Client: What is the target?

Consultant: A bacterial VRR-NUC domain-containing protein. The site is a largely hydrophobic surface where strands and loops meet helices bearing aromatic side chains.

Client: Here is the target sequence: MSRWARRADANQMPIVQALRAAGCQVVPTHTVGQGFPDLVVKFGSRVMLLEIKDPAKPPSARKLTPAQAEFHEAWSGVIYVVETPEEAVRIATDSLFEAR

And the starting minibinder: EELSEEAKEILKEIEKLAKELVEMKKKGESKEKKKEIAVKIMDLLFDYESKIGDDEDEFYDAVSKYLKVIALQLSNQ

The predicted pose of the binder on its target:
Amino acid sequence: MSRWARRADANQMPIVQALRAAGCQVVPTHTVGQGFPDLVVKFGSRVMLLEIKDPAKPPSARKLTPAQAEFHEAWSGVIYVVETPEEAVRIATDSLFEAR
Amino acid sequence: EELSEEAKEILKEIEKLAKELVEMKKKGESKEKKKEIAVKIMDLLFDYESKIGDDEDEFYDAVSKYLKVIALQLSNQ
Repeated sequence: MSRWARRADANQMPIVQALRAAGCQVVPTHTVGQGFPDLVVKFGSRVMLLEIKDPAKPPSARKLTPAQAEFHEAWSGVIYVVETPEEAVRIATDSLFEAR
Repeated sequence: EELSEEAKEILKEIEKLAKELVEMKKKGESKEKKKEIAVKIMDLLFDYESKIGDDEDEFYDAVSKYLKVIALQLSNQ
């Protein structure tokens, strides 16, 4: 098993697998820190940033940290917040969610 | 395992863009212009992934390094 698979937590791996199965390129980025989102996703020419909320965690642990909030504000595009593989795939592959 | 020349060239371009992003923050460039550079870095990281094959440590190291630069340089002006 690659280190990429082990670095994704339990909530992230199903989302990563579903995105890849749908034809997306996915880089798990949850360990970058500094407020950077959890995933970088590419579908066609469209590059997207996704934050993953783990519904198994307490509400306080699912809120944006101050660093995340700062990055979200500084990012001039949309950062998508998803909890399920189905949400992630819909957002990544449906042009109605295209912010750029 | 040895990096191919293609992988080395992609990494050089990523480093160049990361340095440009650092300079853009120093100059107070707009968020939109910095984002354009950040997206180019991300695109190149996908290309880099395709060239390093089974060296996932090398890929992860580059991802961590350069996406951290992005996060730091896109902070509020």

How do they meet?

Consultant: The binder's second helix lies against target V27, V40, V47 and W75, and its third runs from target W4 past V32 and F36 to F71. However plausible they look, all structures and binding effects here are computed rather than measured.

Client: What does K35I/E56L/F59L do?

Consultant: It is expected to hurt. In the second helix, I35 keeps the lysine's contacts with target W75 and S76. In the third, both leucines lose target W4, and L59 also loses target V27, probably lacking the ring's reach. The starting sequence remains the working design.

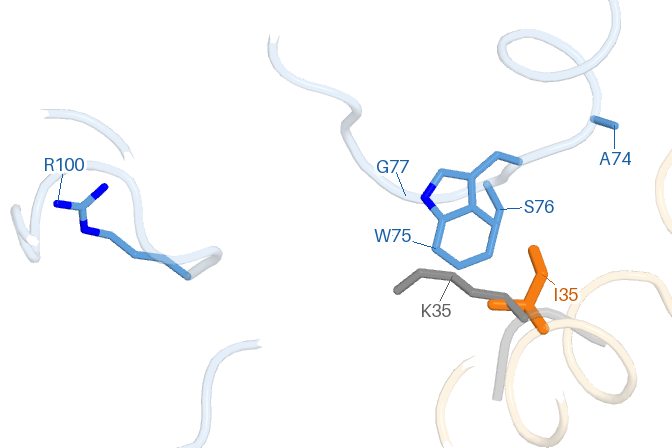
K35I near target W75 and S76, with the old side chain gray, the new one orange and target residues blue. Here and below, any dashes link polar atoms that lie close in one sampled model; the description keeps to bonds found in a majority of the models.

Client: And F59W/Y60H, in the third helix?

Consultant: Predicted affinity is lower. W59 keeps target V27 but loses W4, while H60 gives up the tyrosine's contacts with target W4 and R7. Both replacements are aromatic, so ring size and shape may matter here. Neither is kept.

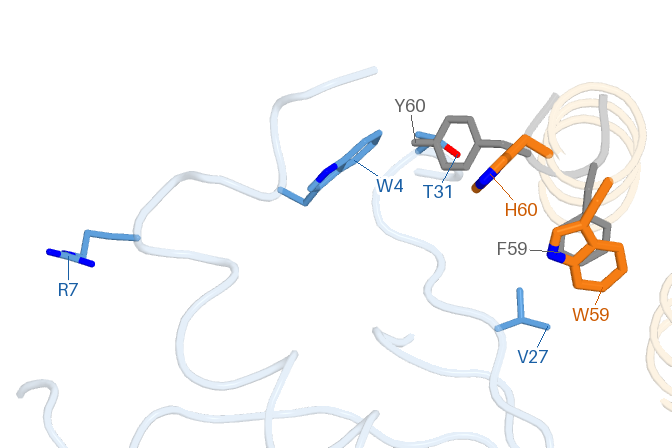
F59W and Y60H with target W4, R7 and V27.

Client: What about Y60H/K68R?

Consultant: This design comes out behind in the prediction and is dropped. H60 touches target W4 but misses R7. Farther along the third helix, R68 keeps the lysine's contact with target V32 and adds a hydrogen bond to its backbone. The shorter histidine is a plausible cause, though it never appears alone.

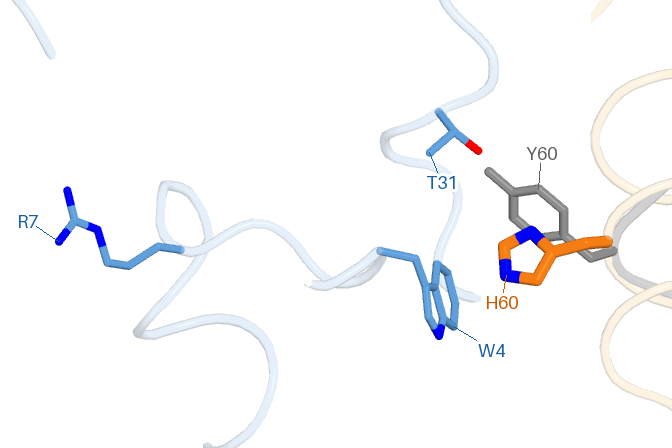
Y60H beside target W4, R7 and T31.

Client: How does E56K/I70F fare?

Consultant: The modelled interface deteriorates, so we leave both. In the third helix, I70 only grazes target F36 and F71, whereas F70 settles against both and target W75. However, K56 loses target W4, and binder A38 parts from target W75. The extra aromatic contact may come at the expense of fit elsewhere.

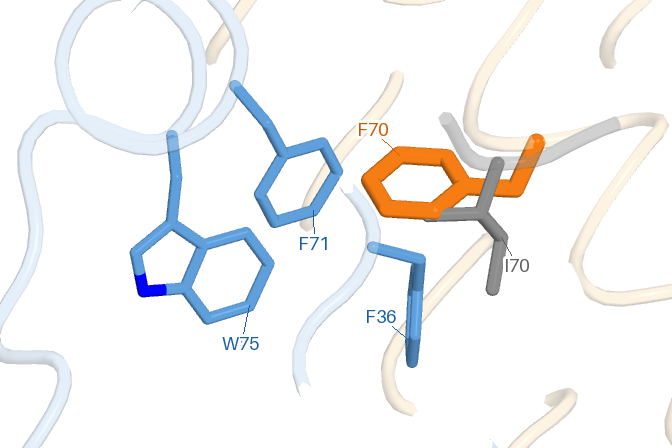
I70F among target F36, F71 and W75.

Client: Suppose we make M42G/F46H/I70W?

Consultant: That is expected to hurt badly, and is discarded. No reliable binding arrangement emerges, so the new contacts are unknown. In the second helix, M42 normally nestles among target F36, V40, V47, L49 and W75, and binder F46 covers target Q25 to V27 and V40 to K42. Glycine and histidine probably strip away much of that hydrophobic contact, while W70 adds bulk at the edge.

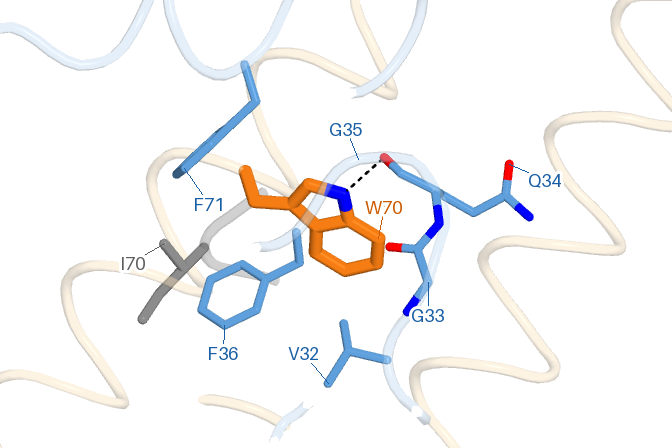
I70W with target V32, Q34, F36 and F71.

Client: What happens with D43Y/D57W?

Consultant: Predicted affinity falls, and the pair is left out. In the second helix, Y43 trades a salt bridge with target K42 for contact with target S45 and V47 and a hydrogen bond to the S45 backbone. In the third, W57 leans on target R3, which the aspartate hardly reaches. Acidic side chains may suit these positive neighbours better.

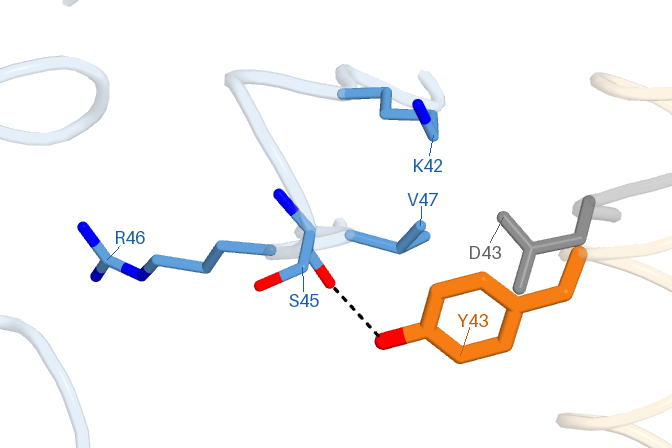
D43Y near target K42, S45 and V47.

Client: And K31F/A71P/L74I?

Consultant: The prediction puts it behind the working design, which stays. In the second helix, F31 loses the lysine's hydrogen bond to the target E73 backbone and shifts from target A74 to W75 and S76. In the third, P71 keeps the alanine's contacts with target Q34, F36 and F71, though proline may strain the helix. I74 keeps target W75 but exchanges target F71 for A74.

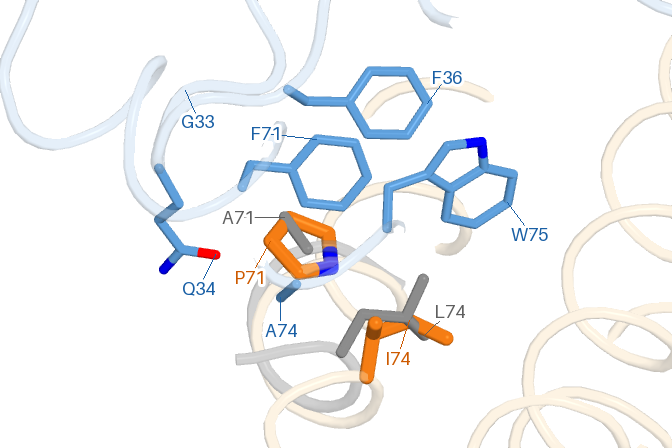
A71P and L74I with target Q34, F36, F71, A74 and W75.

Client: What does E32A/S64L/S75D give?

Consultant: Predicted affinity is essentially unchanged. In the second helix, A32 retains only a trace of the glutamate's contact with target S76. In the third, L64 reaches target T31 and V32, where serine has no lasting partner. D75, in the terminal loop, stays peripheral like the serine it replaces. Gains and losses may cancel, and nothing carries forward.

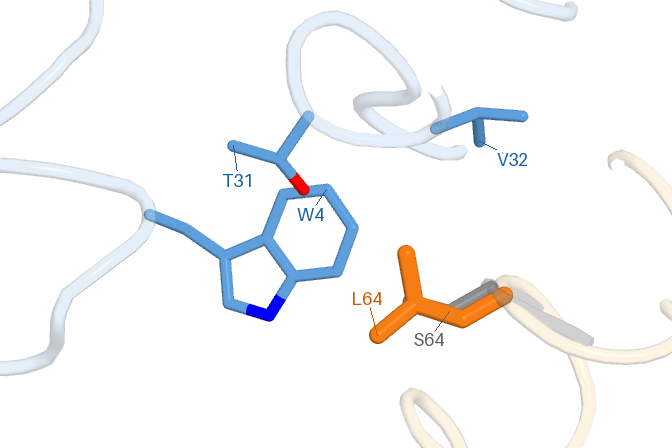
S64L near target W4, T31 and V32.

Client: How about E32Q/M42D/F46N, in the second helix?

Consultant: It falls far behind in the prediction, with no trustworthy placement, and is set aside. Binder E32 merely borders target S76, but M42 and F46 cover the hydrophobic strands. Burying a charge and a small amide there would probably cost hydration with little in return.

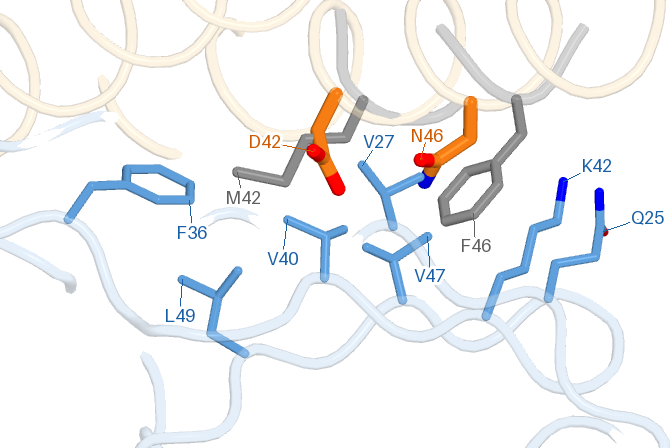
M42D and F46N laid onto the working design's pose, with target V27, F36, V40, V47 and L49.

Client: What about A38G/L67F?

Consultant: The modelled interface worsens, so neither stays. G38 loses the alanine's contact with target W75, and glycine may also loosen the second helix. In the third, F67 keeps the leucine's contacts with target T29, V32 and F36 and adds V40. Either replacement could be responsible.

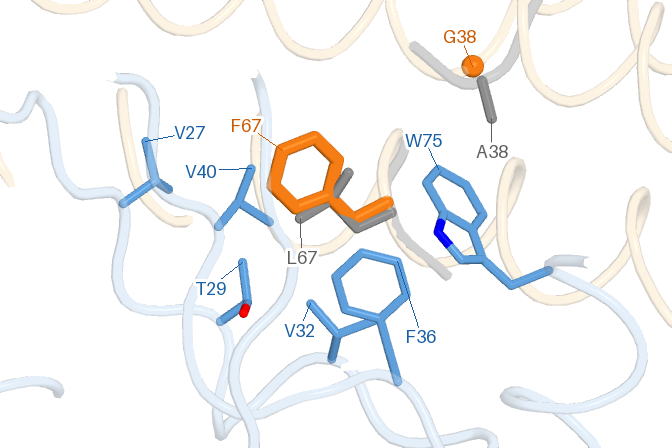
L67F and A38G with target T29, V32, F36, V40 and W75.

Client: And F46R/A71R?

Consultant: Predicted affinity is much lower, and the binder cannot be placed with confidence. Long, charged side chains replace the ring on the target's strands and the small alanine beside target F36 and F71. R46 would also sit near the target's positive K42, a likely further penalty. We keep the working design.

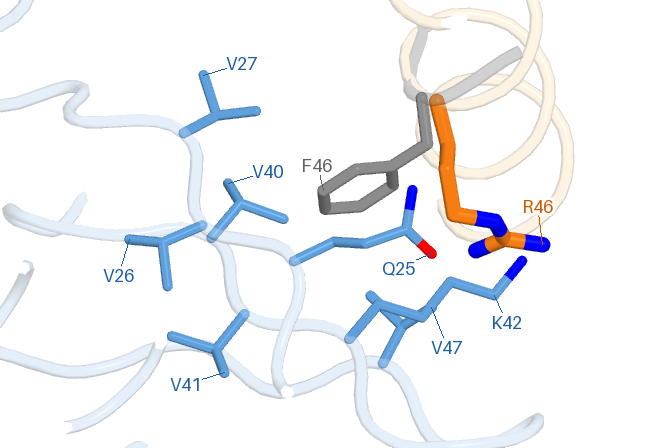
F46R laid onto the working design's pose, with target Q25, V27, V40 and K42.

Client: What comes of M42Y/E56W?

Consultant: The pair is expected to hurt and is dropped. Y42 meets the same target residues as methionine, while W56 moves from target W4 to V27. Binder V39 loses target W75, so the rigid tyrosine may displace its neighbours in the second helix, though the contacts do not settle the cause.

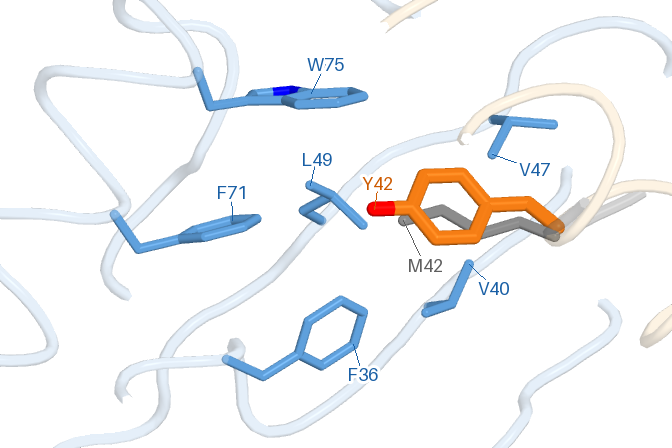
M42Y among target F36, V40, V47, L49 and W75.

Client: And E32D/F46M/L74Q?

Consultant: The modelled interface deteriorates sharply, and all three are discarded. D32 hydrogen-bonds to target S76. M46 keeps most of the phenylalanine's partners and gains a backbone hydrogen bond to target Q25, but loses V26. Binder M42 also loses target F36. Q74 still touches target F71 and W75. Such modest contact changes hardly explain the drop; losing a flat ring and setting an amide against aromatics may both matter.

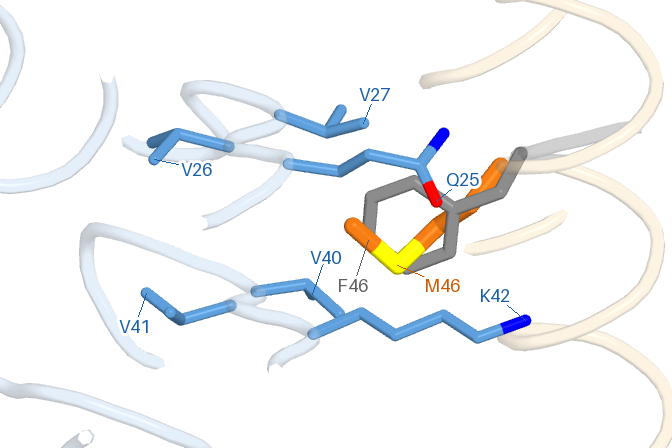
F46M against target Q25, V26, V27, V40 and K42.

Client: What does I70V/A71Q do in the third helix?

Consultant: Predicted affinity is higher, and this becomes the working design. Q71 keeps the alanine's contacts with target Q34, F36 and F71 and adds a hydrogen bond to the Q34 backbone. V70 remains marginal, brushing only target F36, and binder V39 gains target V47. An amide plausibly suits the loop's exposed backbone, although the replacements share the credit.

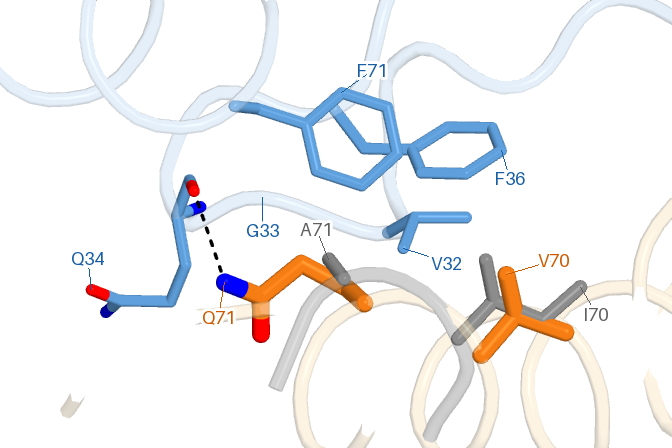
A71Q and I70V with target Q34, F36 and F71.

Client: From there, what about K35Q/L74A?

Consultant: It is expected to hurt severely, with no dependable complex, so neither is kept. In the working design, binder K35 lies along target W75, S76 and G77, and binder L74 rests on target F71 and W75. Shortening both may uncover the tryptophan from the two helices at once.

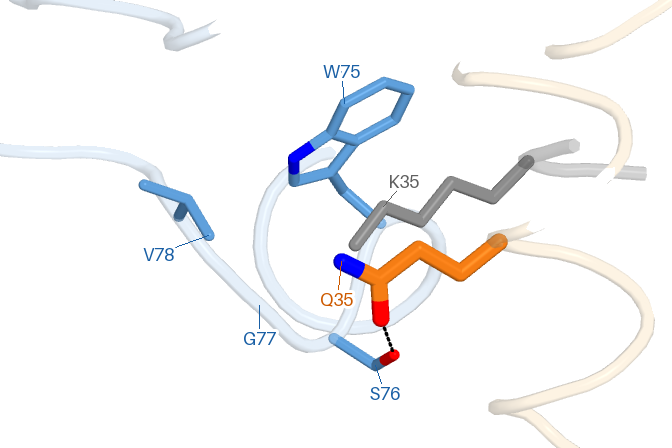
K35Q beside target W75, S76 and G77.

Client: How does S64V/K68R/S75T fare?

Consultant: The modelled interface improves, and all three join the working design. In the third helix, V64 meets target W4, whereas serine only skims target T31. R68 keeps the lysine's contact with target V32 and hydrogen-bonds to the backbone of both T31 and V32. In the loop, T75 turns a faint contact with target E70 into firmer ones with E70 and F71. Extra nonpolar surface and arginine's hydrogen-bond donors plausibly contribute, but K68R also appears in a losing design with Y60H, so it guarantees nothing.

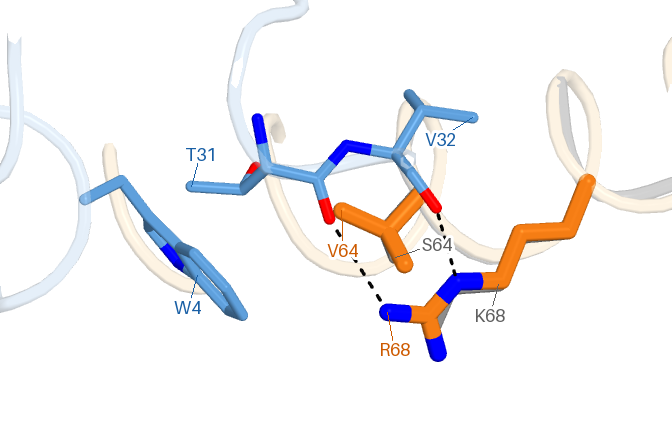
K68R and S64V with target W4, T31 and V32.

Client: And Y48F/V69I/L74A?

Consultant: Predicted affinity drops steeply, leaving no credible arrangement, and the working design stands. Binder Y48 and V69, in the second and third helices, have no lasting target contacts. That points toward losing the leucine against target F71 and W75, though effects on the binder's fold remain possible.

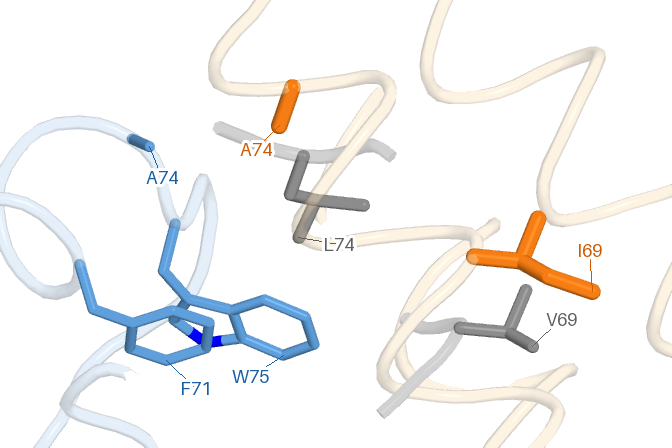
L74A and V69I with target F71, A74 and W75.

Client: What about V39I/D55V/L74A?

Consultant: This design comes out far behind in the prediction and is dropped. I39 keeps the valine's contacts with target V47 and W75, and loop position 55 stays clear of the target. A74 still touches target F71 but loses W75, and binder R68 loses its hydrogen bond to target T31. Every design containing L74A fares badly, suggesting that alanine is too short here.

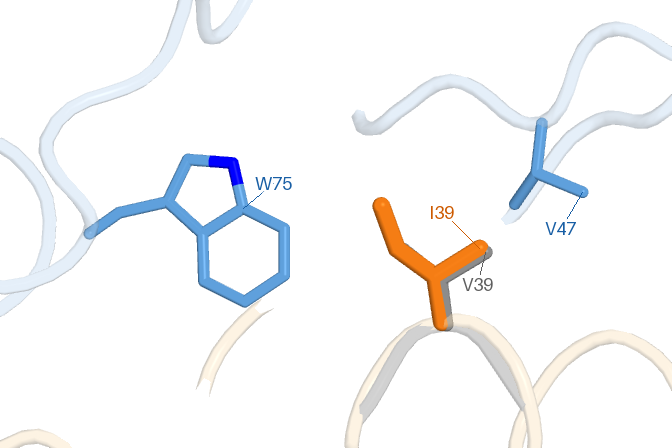
V39I beside target V47 and W75.

Client: Which design is best overall?

Consultant: The one carrying S64V/K68R/I70V/A71Q/S75T. It comes out far ahead of the start in the prediction, with a confidently modelled interface.

Its sequence is: EELSEEAKEILKEIEKLAKELVEMKKKGESKEKKKEIAVKIMDLLFDYESKIGDDEDEFYDAVVKYLRVVQLQLTNQ

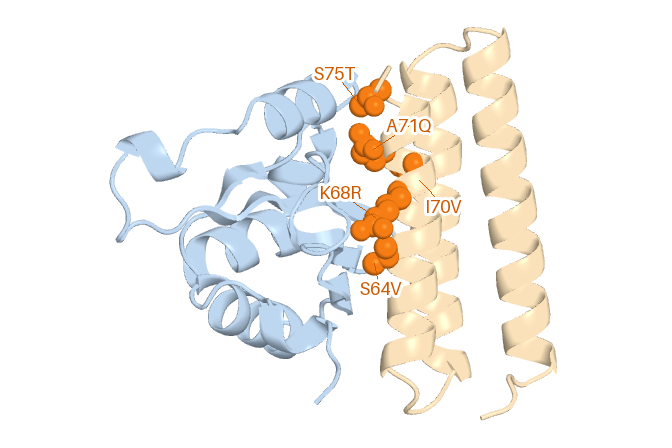
The final complex, with the target pale blue, the binder pale orange and side chains that differ from the start as orange spheres.

Client: So what does this target want from a binder?

Consultant: The predictions favor a hydrophobic core: flexible M42 among target F36, V40, V47 and L49, aromatic F46 across the strands, and L74 against target F71 and W75. Binder A38, V39 and L67 fill in around them, while binder F59, Y60 and V64 cover target V27 and W4.

At the rim, they favor hydrogen-bond donors that reach the target's backbone: binder K31 to target E73, R68 to target T31 and V32, and Q71 to target Q34. Binder T75 adds contact with target E70 and F71. Acidic binder D43 pairs with target K42, and binder D57 and D61 with target R3.

They disfavor small or polar side chains at binder positions 42 and 74, giving up phenylalanine at 46, and histidine at 60. Adding large rings for extra contact brings no predicted gain in these designs. Because the replacements come in groups, each single-position preference remains an inference.